Researcher: The target is the SecDF P1 head subdomain domain-containing protein from Rhodoplanes, and the binder is a nanobody. Both are numbered sequentially along the chains shown.

Target sequence: MRLVVLLAAGTSAAVAEPIWLEVSQAIYGTDQRSGQAVVNFILTTAGREVFARFTAENVGRRIDIRVDGRTMLRPVVREAVNGGVGQIPVATVDEGRVLARRLGAEGARLEVEAAE

Starting binder sequence: QVQLVESGGGLVQAGGSLRLSCAASGSISSFNINGWYRQAPGKQRELVAAIFKNGKASYADSVKGRFTISRDNAKNTVYLQMNSLKPGDTAVYYCNLNRFYTLDQETYWGQGTQVTVSS

A model of the two together, with the target as the first chain:
């Protein structure tokens, strides 16, 4: 019989799954140059290790950063991120306060995924 | 360009204390998050503690209650107070400073200071 359909179902091919980053703390703030509202975050030890591995594997590629399933930004990874810290731009200070509280709460899902 | 120099490392007996300093060549007031990391031989560098610009801090579970991170903008220095040291704390300790811009990040690392905890 034809094996073509099973080969096309090669789900072992590079289908990226979202990777959960465990957040330790997050605070709202503003970008010092532009005044843009932002959320700054610190990952846990586990979150840092996962993100470092993920970014190292995706240098030069666009990634999707989501909170609770909503895309927040789609940056290109320029180099591996080994520090376990980051920043998410938001539209307003009020949105920043809400997001910072959410990221520090139990069950929050900060996730990354290759965008292709 | 900002340069960072760690100091305060050395040999200490288990149960002892050390205070690490990370002195910056310029103002640290613009940096959003500052961190202390450590790397033991054959292991990956791990985050030990980090502090936001507003003074709120985060710690690895292995050091909570024993280590305290702080920053002093007037002295352009970030500190790590290390109490109740254990042999497992033996590592090279590195500090970093992180400054964020929309769609970009500047990170500066120090050269490291050795901490050795003897039993």
């Amino acid at each position: 019989m034809r094996l073509v359909v099973l080969l096309a179902a090669g789900t072992s091919a590079a289908v990226a799954e979202p990777i959960w980053l465990e957040v330790s703390q997050a605070i709202y703030g503003t970008d010092q140059r532009s005044g843009q509202a932002v959320v700054n975050f610190i990952l846990t030890t586990a979150g840092r290790e996962v993100f470092a591995r993920f970014t190292a594997e995706n240098v030069g590629r666009r990634i999707d950063i989501r909170v609770d399933g909503r895309t927040m930004l789609r940056p290109v990874v320029r180099e591996a991120v080994n520090g376990g810290v980051g920043q998410i731009p938001v539209a307003t200070v009020d949105e920043g306060r809400v997001l910072a509280r959410r990221l520090g709460a139990e069950g929050a899902r900060l996730e990354v995924e290759a965008a292709e | 360009q900002v340069q960072l120099v760690e100091s305060g490392g050395g040999l200490v007996q288990a149960g002892g204390s050390l205070r690490l300093s990370c002195a910056a060549s310029g103002s640290i007031s613009s940096f959003n998050i500052n961190g202390w990391y450590r790397q033991a031989p054959g292991k990956q560098r791990e985050l030990v503690a980090a502090i936001f610009k507003n003074g709120k801090a985060s710690y690895a579970d292995s050091v909570k209650g024993r280590f305290t991170i702080s920053r002093d903008n007037a002295k352009n220095t970030v500190y790590l107070q290390m109490n109740s040291l254990k042999p497992g704390d033996t590592a090279v300790y590195y500090c970093n400073l992180n400054r964020f811009y929309t769609l970009d990040q500047e990170t500066y690392w120090g050269q490291g200071t050795q901490v050795t905890v003897s039993s």

Modeller: Structures and outcomes here are computed, not measured: each change in binding is read from how a structure prediction model rates that variant's interface.

Researcher: The first candidate has one mutation in CDR3, Q to L at position 105. Does it make the association with the target less stable?

Modeller: No, the predicted association becomes more stable. Q105 makes only slight contact with the target's V85, while L105 packs against V81 and V85. A greasy side chain probably suits those two valines better. Elsewhere, the binder's K56 loses its hydrogen bond to the target's Q25. L105 joins the working design.

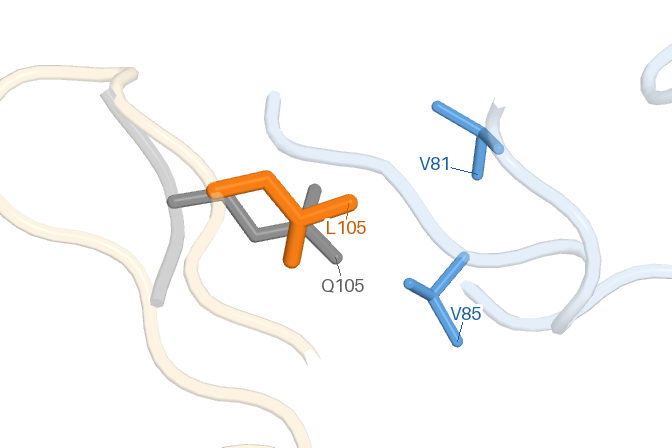
Q to L at position 105, with the old side chain gray, the new one orange and the target's V81 and V85 blue. Only one of the repeated predictions is pictured each time, with dashes for its possible hydrogen bonds; the text follows the consensus of the predictions, so the two can differ.

Researcher: On top of L105, the next candidate combines I to L at position 33 in CDR1 with T to Y at position 102 and D to Y at position 104, both in CDR3. Is it likely to hurt the interaction?

Modeller: Yes, it likely hurts it, and by a large margin. In the working design, I33 packs on the target's I42 and V85, T102 makes a backbone hydrogen bond to D31, and D104 forms a salt bridge with R78. With all three changed, the model finds no placement it trusts. Y104 has no charge to pair with R78, which may contribute, but the mutations can't be separated. The working design stays as it was.

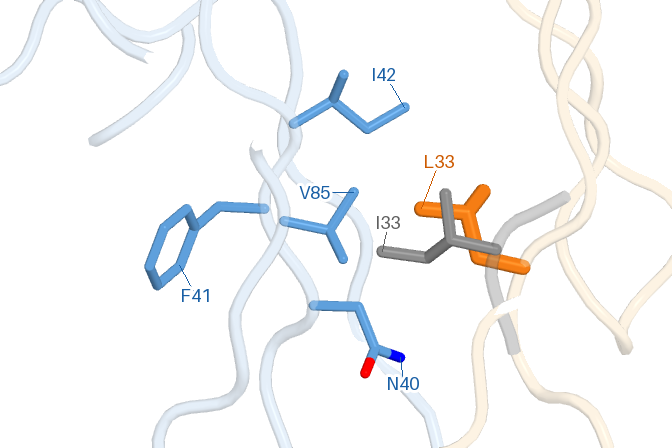
I to L at position 33, shown with the target's N40, F41, I42 and V85.

Researcher: Now I to V at position 33, Y to H at position 101 and T to N at position 102. Is predicted binding going down?

Modeller: Yes, it goes far down. Y101, in CDR3, packs on the target's Q32 and R33 in the working design, next to T102's backbone bond to D31. The candidate has no reliable pose, so its new contacts can't be read. Nothing in the old contacts shows which mutation is responsible, and none is kept.

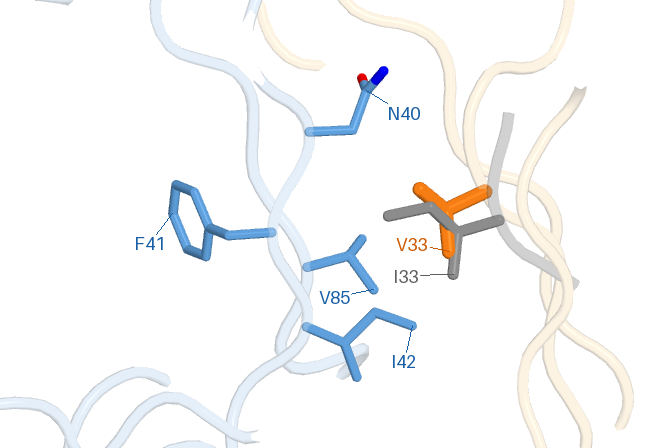
I to V at position 33, shown with the target's N40, F41, I42 and V85.

Researcher: Staying in CDR3, take R to Q at position 99, F to V at position 100 and Y to R at position 101. Is that a stronger or weaker binder than the working design?

Modeller: Much weaker, by prediction. F100 packs on the target's V85, G86 and Q87; V100 keeps only G86, and its backbone hydrogen bond moves from Q32 to Q87. R101 still packs on R33, but two positive charges now sit close together, a plausible source of repulsion. Position 99 touches the target only lightly either way. The working design is unchanged.

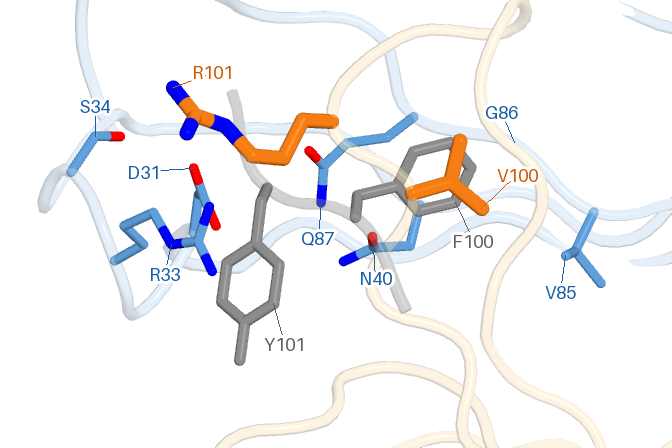
F to V at position 100 and Y to R at position 101, with the target's D31, R33, S34, N40, V85, G86 and Q87.

Researcher: What about F to M at position 52 in CDR2, with F to Q at position 100 and L to S at position 103 in CDR3? Does that make the complex less stable?

Modeller: Yes, much less stable in the model. F52 packs on the target's Q25, I27, N40 and I42, F100 on V85, G86 and Q87, and L103 on L73, Q87 and P89. The candidate gives no dependable pose. Q100 and S103 put polar side chains where greasy ones had packed, which may be part of the problem. All three mutations are dropped.

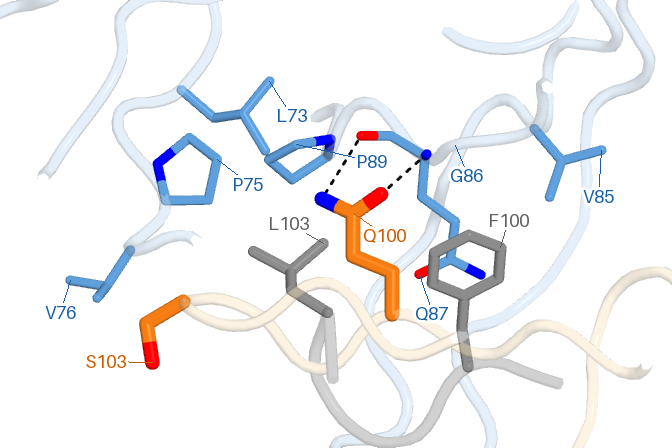
F to Q at position 100 and L to S at position 103, with the target's L73, P75, V76, V85, G86, Q87 and P89.

Researcher: A single mutation next, N to Q at position 98 in CDR3. Is it likely to hurt the interaction?

Modeller: Yes, the predicted loss is large. N98 packs on the target's V85, and with Q98 the model no longer commits to a binding pose. The two side chains are chemically similar, and the contacts don't explain so big a drop. N98 stays.

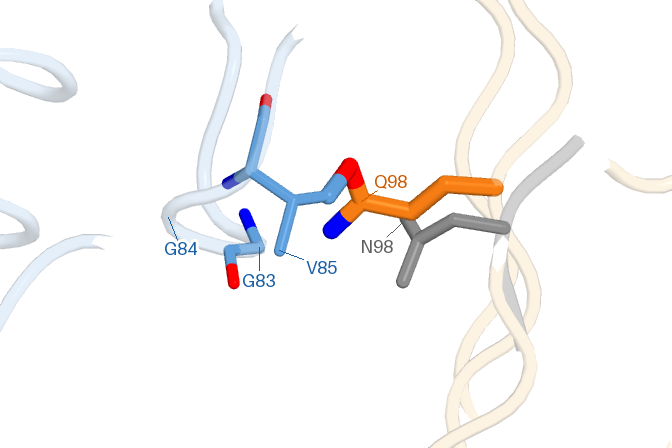
N to Q at position 98, shown with the target's G83, G84 and V85.

Researcher: And N to W at the same position 98, again alone: does binding go down?

Modeller: Yes, it's expected to go down sharply. W98 keeps the contact with the target's V85 and adds G83, and K56 regains its bond to Q25. However, the binder's framework residues E46 and L47 lose contacts with T45 and I42. That mixture doesn't account for the size of the drop. N98 remains in the working design.

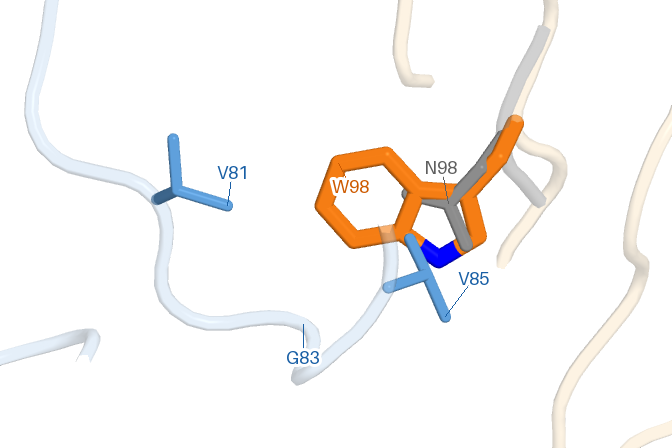
N to W at position 98, shown with the target's V81, G83 and V85.

Researcher: Another single mutation, L to F at position 103. Stronger or weaker than the working design?

Modeller: Weaker, according to the prediction, though the loss is less severe. L103 packs on the target's L73, Q87 and P89. F103 keeps Q87 and P89 but trades L73 for Q36 and V38. The contacts alone don't say why that is worse. L103 stays.

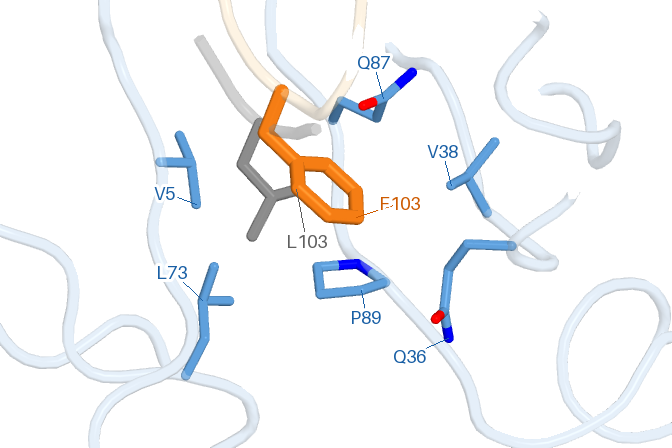
L to F at position 103, shown with the target's V5, Q36, V38, L73, Q87 and P89.

Researcher: This candidate has S to Y at position 30 in CDR1, plus F to H at position 52 and N to M at position 54 in CDR2. Is the association less stable?

Modeller: Yes, far less stable as modelled. S30 gives a backbone hydrogen bond to the target's Q32, F52 packs on Q25, I27, N40 and I42, and N54 only grazes I27. The mutated trio has no pose worth reading. H52 is more polar than phenylalanine, a likely poor match for I27 and I42, though its share of the loss is unknown. Nothing is carried forward.

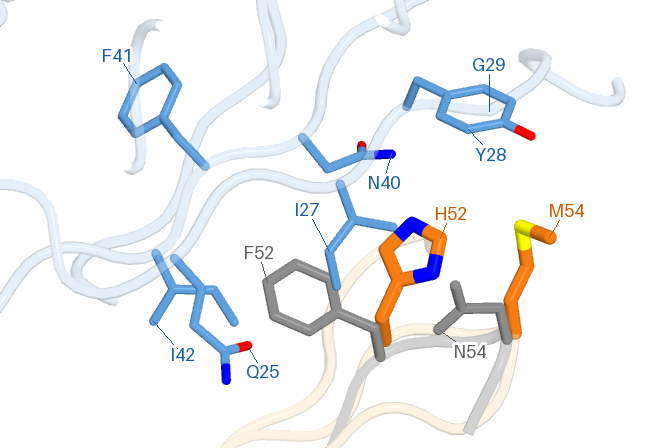
F to H at position 52 and N to M at position 54, with the target's Q25, I27, Y28, G29, N40, F41 and I42.

Researcher: Consider K to S at position 56 and A to S at position 57, both in CDR2, with F to N at position 100. Does this hurt the interaction?

Modeller: Yes, it's predicted to hurt it badly. K56 packs on the target's Q25 and I27, A57 sits lightly against Q25, and F100 packs on V85, G86 and Q87. The candidate's placement is too uncertain to interpret. N100 is small and polar, so it probably can't replace phenylalanine's packing. The working design stands.

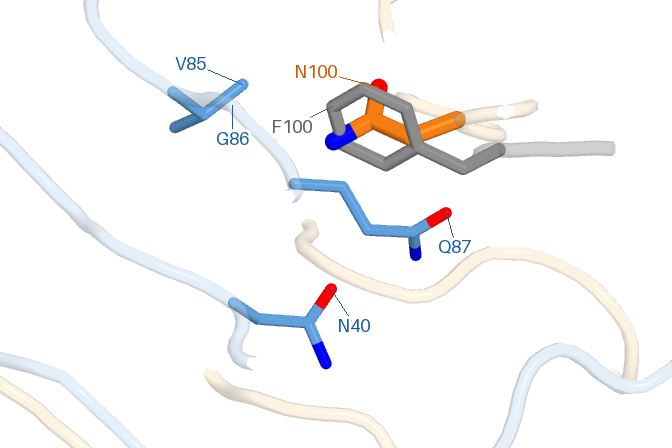
F to N at position 100, shown with the target's N40, V85, G86 and Q87.

Researcher: Next, N to S at position 32 in CDR1, with N to K at position 98 and R to P at position 99. Does binding fall?

Modeller: Yes, the computed binding falls a long way. N32 and R99 have only light contact with the target, while N98 packs on V85. The model can't place the new combination with confidence. K98 would bring a charge to greasy V85, one possible reason, but the mutations came together. All are set aside.

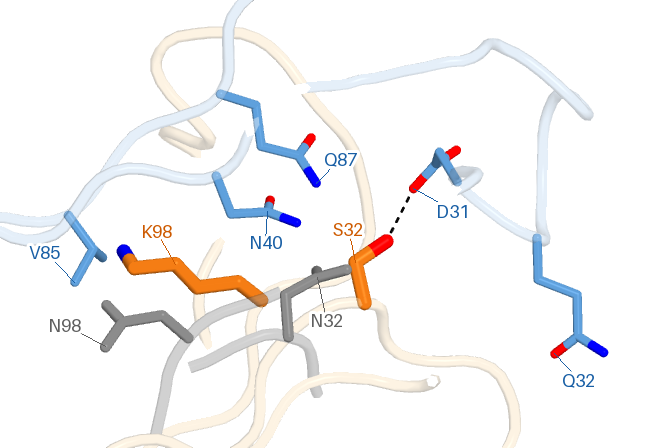
N to S at position 32 and N to K at position 98, with the target's D31, Q32, N40, V85 and Q87.

Researcher: Now Y to H at position 101 and T to N at position 102, while position 105 goes from L back to Q. Stronger or weaker?

Modeller: Stronger, by prediction. H101 still packs on the target's R33, and N102 keeps the backbone bond to D31. Q105 gives up L105's packing on V81 and V85, but F52 gains A26 and F41, and K56 recovers its bond to Q25. With gains and losses mixed, the contacts don't settle the reason. H101, N102 and Q105 all enter the working design.

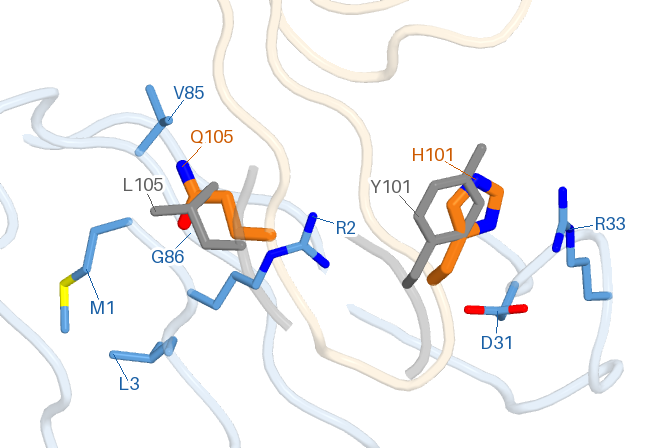
L to Q at position 105 and Y to H at position 101, with the target's M1, R2, L3, D31, R33, V85 and G86.

Researcher: From there, try N to F at position 54 and S to D at position 58 in CDR2, with F to Y at position 100. Is the complex less stable?

Modeller: Yes, the model makes it much less stable. S58 hydrogen-bonds to the target's S24 and packs on I42, F100 packs on G86 and Q87, and N54 just brushes I27. No trustworthy pose emerges for the candidate. D58 would place a negative charge near greasy I42, which may be unfavorable. None of the three is kept.

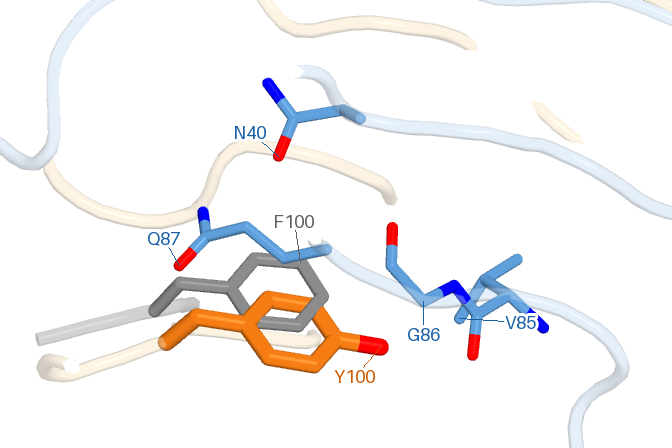
F to Y at position 100, shown with the target's N40, V85, G86 and Q87.

Researcher: Three CDR3 mutations now: N to W at position 98, F to L at position 100 and L to F at position 103. Likely to hurt?

Modeller: No, the prediction is that they help. W98 packs on the target's G83 and V85. L100 holds G86 and Q87 and adds a backbone hydrogen bond to Q87. L103 had packed only on P89, whereas F103 reaches F51, I63, I65, P75, V77 and V81. A large aromatic side chain among those mostly greasy residues is a likely contributor. W98 and F103 each scored poorly alone in an earlier background, so the benefit belongs to the combination. All three join the working design.

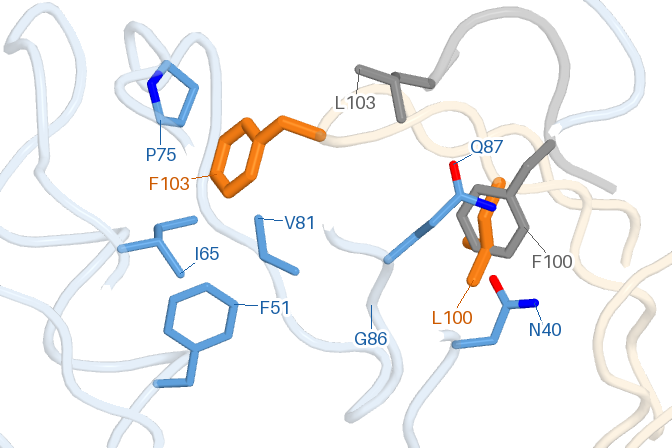
L to F at position 103 and F to L at position 100, the old binder laid onto the new pose, with the target's N40, F51, I65, P75, V81, G86 and Q87.

Researcher: With those in place, take N to M at position 34 in CDR1, F to L at position 52 and H to L at position 101. Does binding go down?

Modeller: Yes, far down in the prediction. N34 has no steady contact with the target, but F52 packs on Q25, A26, I27, N40, F41 and I42, and H101 hydrogen-bonds to D31 and R33. The candidate's pose is unreliable. L101's side chain can't make those hydrogen bonds, which may matter, though the mutations weren't separated. The working design keeps N34, F52 and H101.

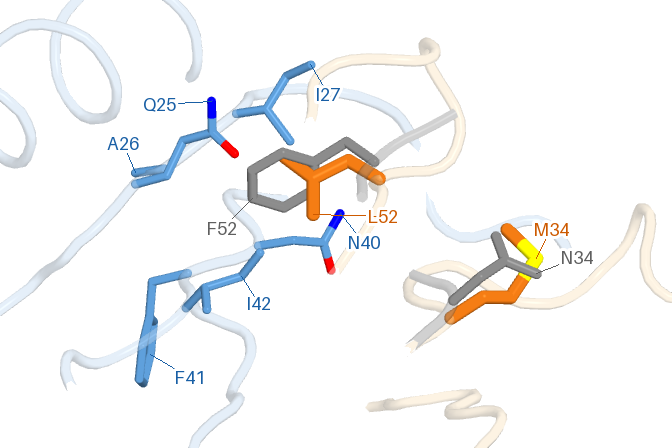
F to L at position 52 and N to M at position 34, with the target's Q25, A26, I27, N40, F41 and I42.

Researcher: What of S to Y at position 29 in CDR1, K to E at position 53 in CDR2 and H to R at position 101? Stronger or weaker?

Modeller: Much weaker, as computed. R101 packs on the target's R33 but loses H101's hydrogen bonds to D31 and R33, and the two like charges probably repel. Positions 29 and 53 have only light contacts before and after. F103 also loses V81. The working design doesn't change.

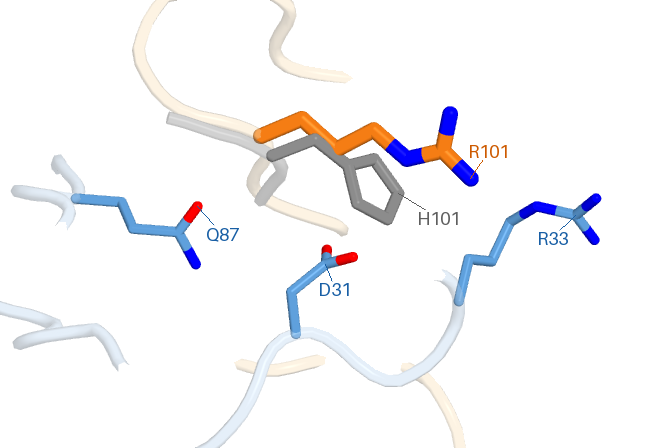
H to R at position 101, shown with the target's D31, R33 and Q87.

Researcher: And S to A at position 30, L to M at position 100 and F to M at position 103: is the association less stable?

Modeller: Yes, much less stable by prediction. M103 only skims the target's L73 and P75, losing F103's broad packing, and M100 keeps Q87 but not G86 or the backbone bond. Position 30 has slight contact with Q32 either way. Losing the aromatic ring at 103 is a plausible cause, not an isolated one. These mutations are rejected.

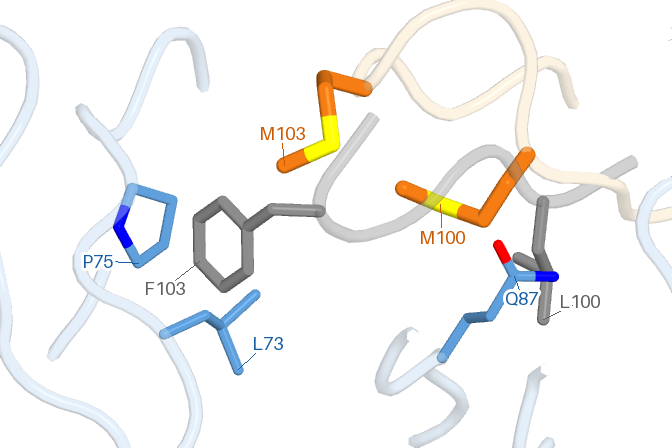
F to M at position 103 and L to M at position 100, the old binder laid onto the new pose, with the target's L73, P75 and Q87.

Researcher: Which design is the overall best?

Modeller: The one carrying W98, L100, H101, N102 and F103, with Q105 as at the start. It is predicted to bind far better than the starting design.

Best binder sequence: QVQLVESGGGLVQAGGSLRLSCAASGSISSFNINGWYRQAPGKQRELVAAIFKNGKASYADSVKGRFTISRDNAKNTVYLQMNSLKPGDTAVYYCNLWRLHNFDQETYWGQGTQVTVSS

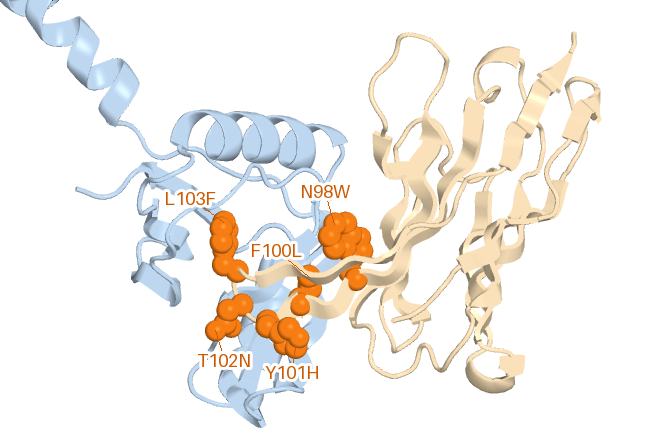
The whole final complex, target pale blue and binder pale orange, with the side chains that differ from the start as orange spheres.

Researcher: So what does this target want from a binder?

Modeller: The predictions favor a greasy core with polar contacts around it. In CDR1 and CDR2, that means keeping I33 against the target's I42 and V85, and the aromatic F52 across Q25 to I27 and N40 to I42. Every replacement tried at either position fell in a losing group, though never alone. K56 and S58 add hydrogen bonds to Q25 and S24, so they are worth keeping too.

In CDR3, they favor F103 in the pocket lined by F51, I63, I65, P75, V77 and V81, together with W98 on G83 and V85 and L100 on G86 and Q87. These are best treated as a set, since W98 and F103 each did worse alone in the earlier background. Polar Q or N at position 100 appeared only in losing groups. At 101, a side chain that can hydrogen-bond to D31 and R33, such as histidine, looks suitable; arginine lost both times, each time in company, and like charge beside R33 is best avoided. N102 contributes a backbone hydrogen bond to Q87 and packs on L73 and P89. Position 105 is less settled: L helped alone, yet Q sits in the best design.